User: This nanobody covers a patch of strands, loops and helices on a bacterial BrnT family toxin.

The target is MSAFEYDEAKSQANLEKHGISFSDAQAIWADPDALEVQARSEDEPRFLVIGMIGQKHWSAVVTYRGTITRLISVRRSRKSEVYLYES

The starting nanobody is QVQLVESGGGLVQAGGSLRLSCTASGRTFSIKVMAWFRQAPGKEREFLATVLWSSGFTYYMDSVKGRFTISRDKGKNTVYLQMDSLKPEDTAVYYCTASETRLILQGYWGQGTQVTVSS

Predicted complex (target, then binder):
């Protein structure tokens, strides 16, 4: 079973800034066409997961802690990320 | 059930080239993405490149862009990694992955093939 974790304060800040909480962003993983690529990072590996919730594309930056997915940030997808998702 | 078999590894001098292959076999299996990772001694497994199966679109980490080329042959369920201008730091076990979703880390993994680059 996949599990998520995140900082509640960061989730609330993400809701205020980007219009989605990390709880609601978990719906990205319900998209059977969600796309994962590795994001650049110096320390801990980070991944970008691009998926649709309803008619909107969202991009989540995550890292992995064992089998747990840690959400770092979520925002509306950039045009280039939508292009990659649709490729 | 589904097996991934890497081949093409070996010993090569710095500046040389190798081509790795990875074939997915087994029961009915709908590939959506294949990718290459590597793991050097004492380090964590590192993502290198991926190819989207239907479109052929490719994505590379900067560390290998321009030196490594990922490609696929849909008819053979095979992904390739052409590695040029090899350096001793490319020495690693190279793994392929194949997934029935576009979430790379939710797929199947091969056993790995050793690449050793001597100076």
């Amino acid at each position: 079973m996949s599990a998520f974790e995140y900082d509640e304060a960061k989730s609330q800040a993400n809701l205020e800034k980007h219009g989605i909480s990390f709880s609601d962003a978990q719906a990205i993983w319900a998209d059977p066409d969600a796309l994962e690529v590795q994001a650049r990072s110096e320390d801990e590996p980070r991944f970008l997961v691009i998926g649709m919730i309803g008619q909107k594309h969202w991009s989540a930056v995550v890292t992995y802690r064992g089998t747990i997915t840690r959400l770092i940030s979520v925002r509306r997808s950039r045009k280039s990320e939508v292009y990659l998702y649709e490729s | 059930q589904v097996q991934l078999v890497e081949s093409g590894g070996g010993l090569v001098q710095a500046g040389g080239s190798l081509r790795l292959s990875c074939t997915a076999s087994g029961r009915t299996f709908s590939i959506k993405v294949m990718a290459w990772f590597r793991q050097a001694p004492g380090k964590e497994r590192e993502f290198l490149a991926t190819v989207l199966w239907s479109s052929g679109f490719t994505y590379y980490m900067d560390s290998v862009k321009g030196r490594f080329t990922i490609s696929r042959d849909k008819g053979k369920n095979t992904v390739y990694l052409q590695m040029d201008s090899l350096k001793p730091e490319d020495t690693a076990v190279y793994y392929c992955t194949a997934s029935e979703t576009r979430l790379i880390l939710q797929g199947y993994w091969g056993q790995g093939t050793q690449v050793t680059v001597s100076s």

How should I read the replacements?

Reply: Each mutant is built on the incumbent, the best design so far, and compared with it. Every structure, and every gain, loss or tie, is computed rather than measured. Numbering runs sequentially along each chain, without an antibody scheme.

User: What happens with Y59R and R102Y?

Reply: In the binder's CDR2, Tyr59 rests on target Val37 and hydrogen-bonds to the Gln38 backbone. In CDR3, Arg102 hydrogen-bonds to the backbones of target Asp33 and Tyr85, touches Leu35, and pairs backbones with Glu36. Predicted binding is far weaker. No reliable pose emerges, and either replacement could be responsible.

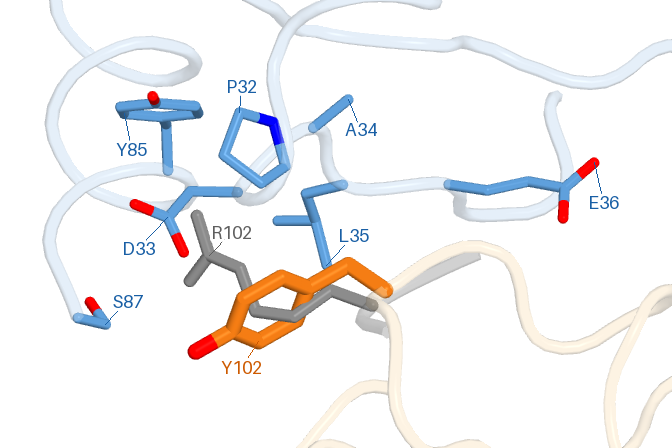
R102Y near target Asp33, Glu36 and Tyr85, with the old side chain gray, the new one orange and the target blue. The close-ups each come from a single predicted structure, whose polar contacts are dashed; the text follows the consensus of the predictions, so the two can differ.

User: And R102K with L105M?

Reply: Arg102 has those same contacts, while CDR3's Leu105 lies against target Glu36, Phe47 and Tyr64, its backbone hydrogen-bonded to Glu36. The mutant comes out behind in the prediction. Methionine keeps leucine's contacts, but lysine loses the bonds to Asp33 and Tyr85. Positive charge alone may not replace arginine's branched hydrogen-bond donor, though methionine could also contribute.

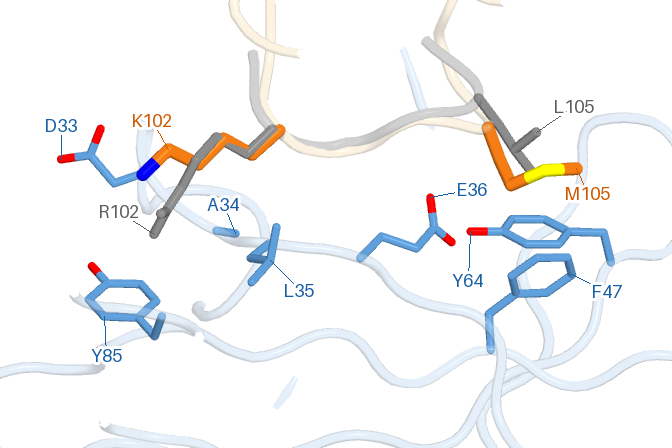
R102K and L105M beside target Asp33, Glu36, Phe47, Tyr64 and Tyr85.

User: How about I104M and L105F?

Reply: Like Leu105, the binder's Ile104 touches target Glu36 and bonds to it through its backbone. This pair is expected to hurt. Met104 preserves those interactions, whereas Phe105 retains only target Tyr64, suggesting that the rigid ring cannot settle where leucine does.

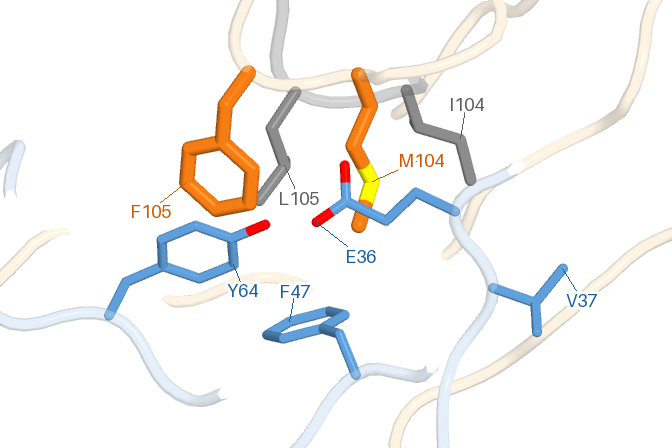
I104M and L105F with target Glu36, Val37, Phe47 and Tyr64.

User: What does L105R do alone?

Reply: It replaces the leucine lying against target Glu36, Phe47 and Tyr64, and is inferior by the score. Arginine keeps all those contacts, so they don't explain the drop. Perhaps a compact hydrocarbon suits the two aromatic neighbors better than a long, charged chain.

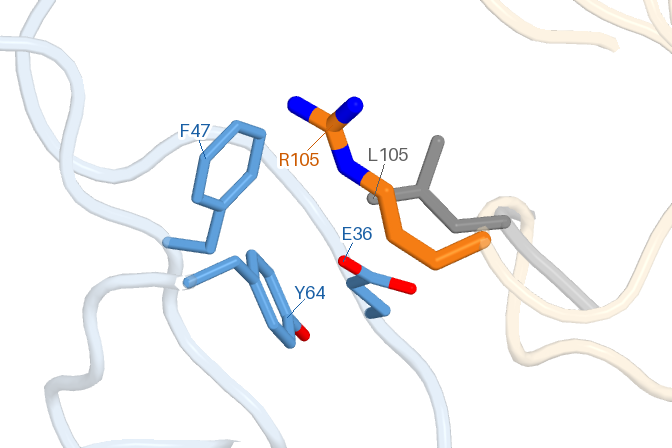
L105R among target Glu36, Phe47 and Tyr64.

User: What about L103R with L105W?

Reply: CDR3's Leu103 touches target Ala34 and Glu36, and Leu105 reaches Phe47 and Tyr64. The mutant falls far behind in the prediction, with no dependable placement. Adding charge at one nonpolar position and bulk at another may disrupt the loop's fit, but their effects cannot be separated.

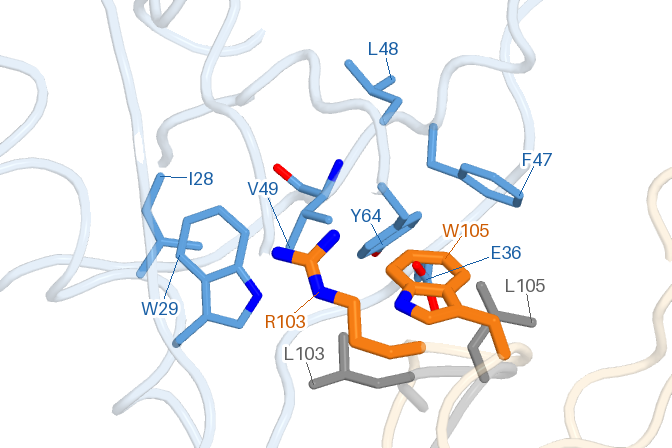
L103R and L105W near target Trp29, Glu36, Phe47 and Tyr64.

User: And S55A with Y59N?

Reply: CDR2's Ser55 only grazes target Ser87, while Tyr59 engages Val37 and Gln38. Predicted binding is much weaker, and the model cannot settle on a complex. Asparagine lacks tyrosine's reach and ring surface, a plausible cause, although alanine is not tested separately.

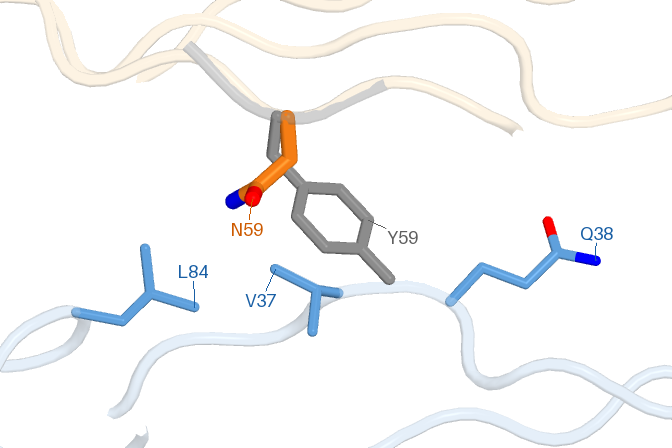
Y59N beside target Val37, Gln38 and Leu84.

User: How does F57I fare?

Reply: CDR2's Phe57 leans on target Tyr83, Leu84 and Ser87, at the end of the chain. The replacement is expected to hurt. Isoleucine reaches only Ser87, and binder Leu103 also loses its contact with target Glu36. In this design, the smaller side chain seems to leave the terminal helix less well covered.

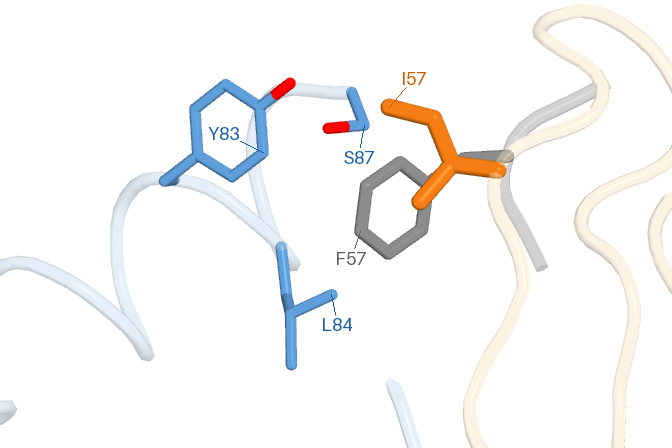
F57I facing target Tyr83, Leu84 and Ser87.

User: What of F57V together with Q106Y?

Reply: Phe57 covers those same three residues, and CDR3's Gln106 has no lasting target contact. By the score, the mutant is inferior. Val57 touches only Ser87, while Tyr106 merely brushes target Tyr64 and a few others. Lost helix contact may again matter here. The starting design remains the incumbent.

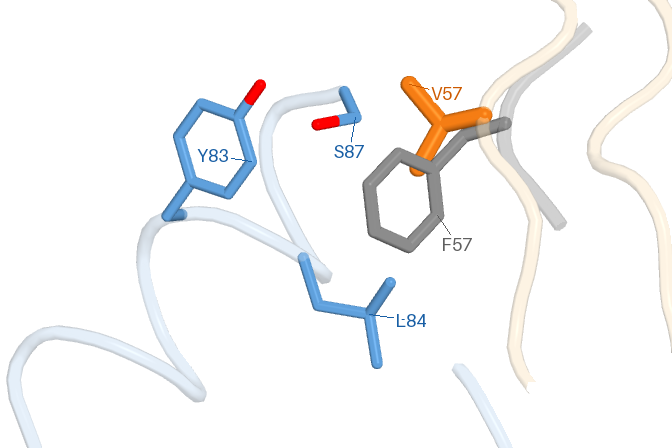
F57V alongside target Tyr83, Leu84 and Ser87.

User: What follows from S30G and L103Y?

Reply: CDR1's Ser30 makes no stable contact, and Leu103 touches target Ala34 and Glu36. This mutant comes out ahead in the prediction and becomes the incumbent. Tyr103 keeps both contacts and adds target Trp29 and Val49. Binder Ile104 gains target Val37, although binder Asp62 loses its salt bridge to target Arg40. The ring plausibly fills a hydrophobic patch beyond leucine's reach. Gly30 makes no steady contact, but an indirect contribution remains possible.

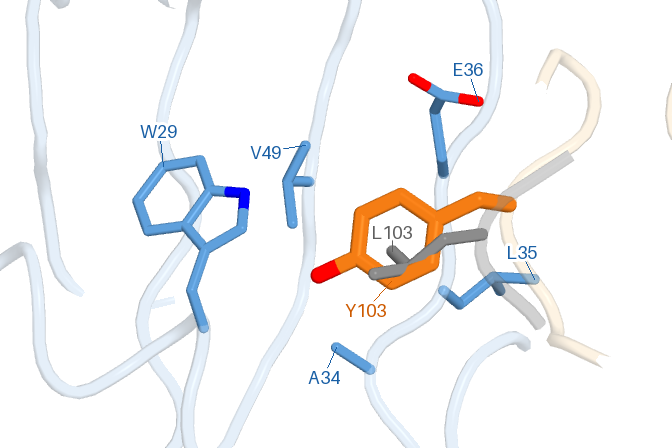
L103Y with target Trp29, Ala34, Glu36 and Val49.

User: And S55L on that design?

Reply: Binder Ser55 now sits against target Ser87. With leucine there, predicted binding is far weaker and the pose becomes uncertain. Since this is a lone replacement, the site probably has little tolerance for a bulky, greasy side chain.

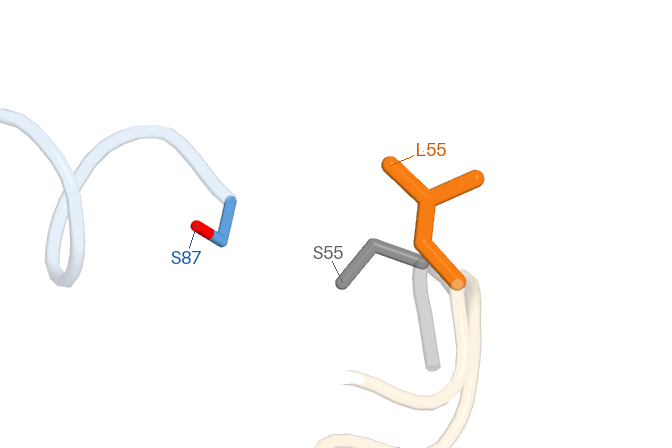
S55L next to target Ser87.

User: What about T50F and R102I?

Reply: CDR2's Thr50 skims target Val37, and Arg102 bridges the backbones of Asp33 and Tyr85. The pair is expected to hurt badly, and no convincing pose remains. Isoleucine's side chain cannot donate hydrogen bonds, and phenylalanine may crowd the interface, so either could be at fault.

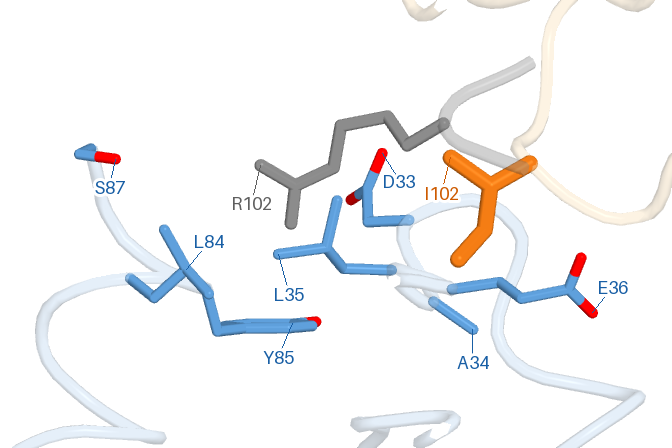
R102I near target Asp33, Leu35, Glu36 and Tyr85.

User: How do Y103L and L105F compare?

Reply: Binder Tyr103 spans target Trp29, Ala34, Glu36 and Val49, while Leu105 meets Glu36, Phe47 and Tyr64. The mutant is far inferior by the score. Leu103 keeps only Ala34, Phe105 keeps the aromatics but loses Glu36, and binder Ile104 loses Val37. Salt bridges appear from binder Lys32 and Asp62 to target Asp33 and Arg40, respectively, but apparently cannot offset the loosened CDR3.

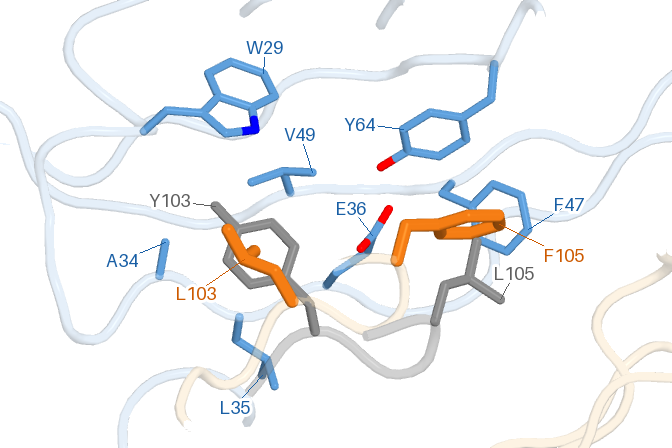
Y103L and L105F among target Trp29, Ala34, Glu36, Phe47 and Tyr64.

User: What does V33I do?

Reply: CDR1's Val33 has no persistent target contact. Its replacement is expected to help, and this mutant becomes the incumbent. Ile33 makes no steady contact either, yet binder Asp62 regains target Arg40 and binder Ile104 adds target Gln38. The extra carbon may adjust packing within the nanobody and so reposition its loops.

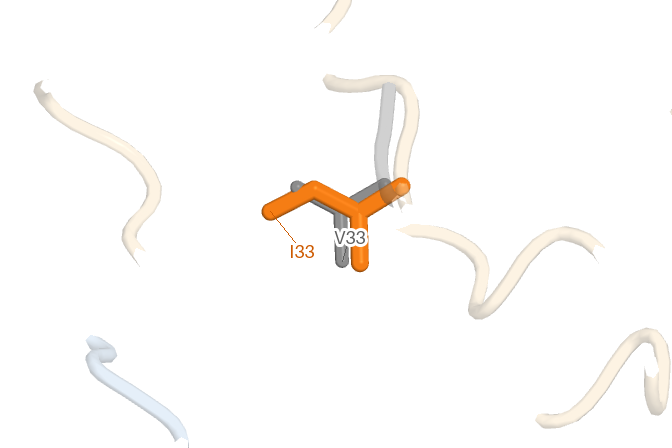
V33I, with no target residue close enough to draw.

User: And F29S with F57V?

Reply: CDR1's Phe29 has no regular target contact, and Phe57 now touches only target Leu84 and Ser87. Predicted binding is far stronger, so both replacements carry forward. Val57 meets Tyr83 and Ser87, binder Ser55 gains contact with Ser87, and Ser29 makes no steady contact. These small shifts hardly explain the gain. Valine also appears in an earlier losing mutant, so its value may depend on the surrounding loops, or Ser29 may be acting indirectly.

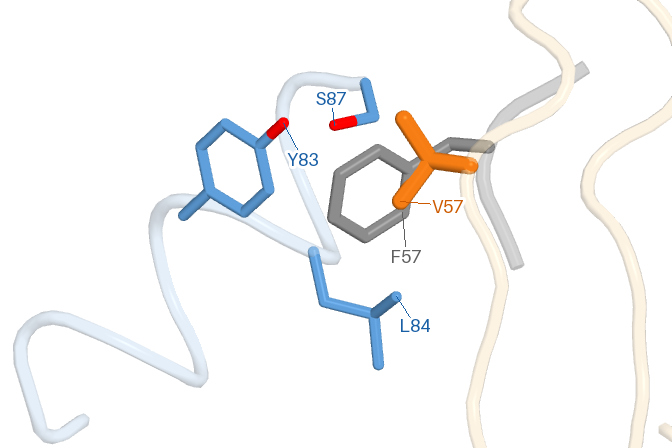
F57V against target Tyr83, Leu84 and Ser87.

User: What happens with R102K and I104N?

Reply: Arg102 still bonds to target Asp33 and Tyr85. Ile104 now hydrogen-bonds to Glu36 through its backbone and touches Glu36, Val37, Gln38 and Phe47 of the target. The mutant lands far behind in the prediction, without a trustworthy pose. Lysine may again forfeit hydrogen bonds, while polar asparagine probably replaces isoleucine's packing poorly.

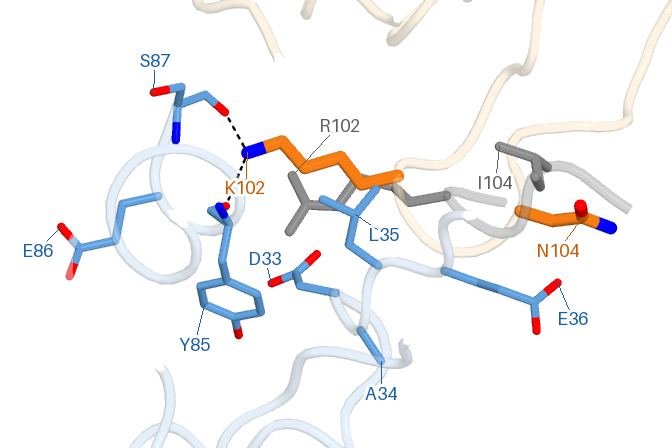
R102K and I104N near target Asp33, Leu35, Glu36 and Tyr85.

User: And R102Y with L105F?

Reply: Both binder residues hold target Glu36 through their backbones, with Arg102 also reaching Asp33 and Tyr85, and Leu105 reaching Phe47 and Tyr64. Predicted binding is much weaker, and no credible complex forms. Two rigid rings may keep CDR3 from lying along the strand, though neither is isolated.

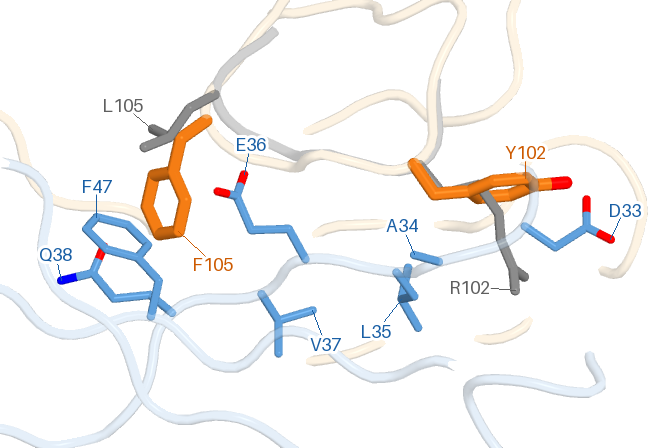
R102Y and L105F beside target Asp33, Leu35, Glu36 and Phe47.

User: Which design is best overall?

Reply: The one carrying F29S, S30G, V33I, F57V and L103Y. It is far superior to the start by the score, and its interface is modelled with confidence.

Its sequence is QVQLVESGGGLVQAGGSLRLSCTASGRTSGIKIMAWFRQAPGKEREFLATVLWSSGVTYYMDSVKGRFTISRDKGKNTVYLQMDSLKPEDTAVYYCTASETRYILQGYWGQGTQVTVSS

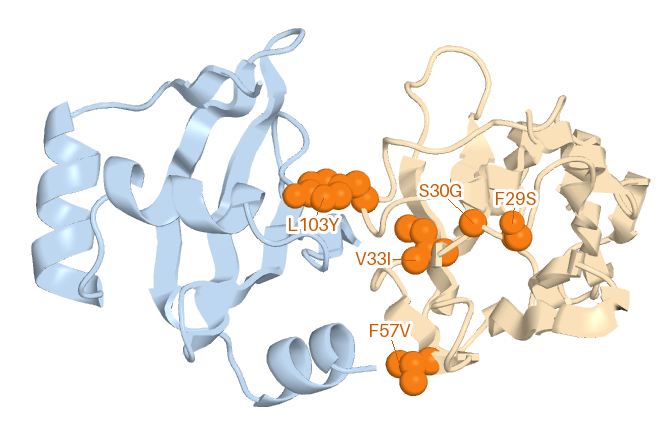
The final complex, with the target pale blue, the binder pale orange and side chains differing from the start as orange spheres.

User: So what does this target want from a binder?

Reply: The predictions favor a CDR3 that pairs backbones with the target strand at Glu36. They favor arginine at binder position 102 to bond with the Asp33 and Tyr85 backbones, tyrosine at 103 to reach Trp29 and Val49, isoleucine at 104 along the strand, and leucine at 105 against target Phe47 and Tyr64. Every mutant altering Arg102 or Leu105 falls behind, although only L105R is tested alone.

Beside that loop, the best model keeps binder Tyr59 on target Val37, Gln38 and Leu84, framework Phe47 and Met61 on target Gln38, and binder Asp62 paired with target Arg40. Near the target's end, it has a small serine at binder position 55 and valine at 57, the latter favored only in combination. Isoleucine at binder position 33 appears to help indirectly.

The predictions argue against bulk at 55, charge or rings at 105, and giving up the hydrogen-bonding side chains of Arg102 and Tyr59.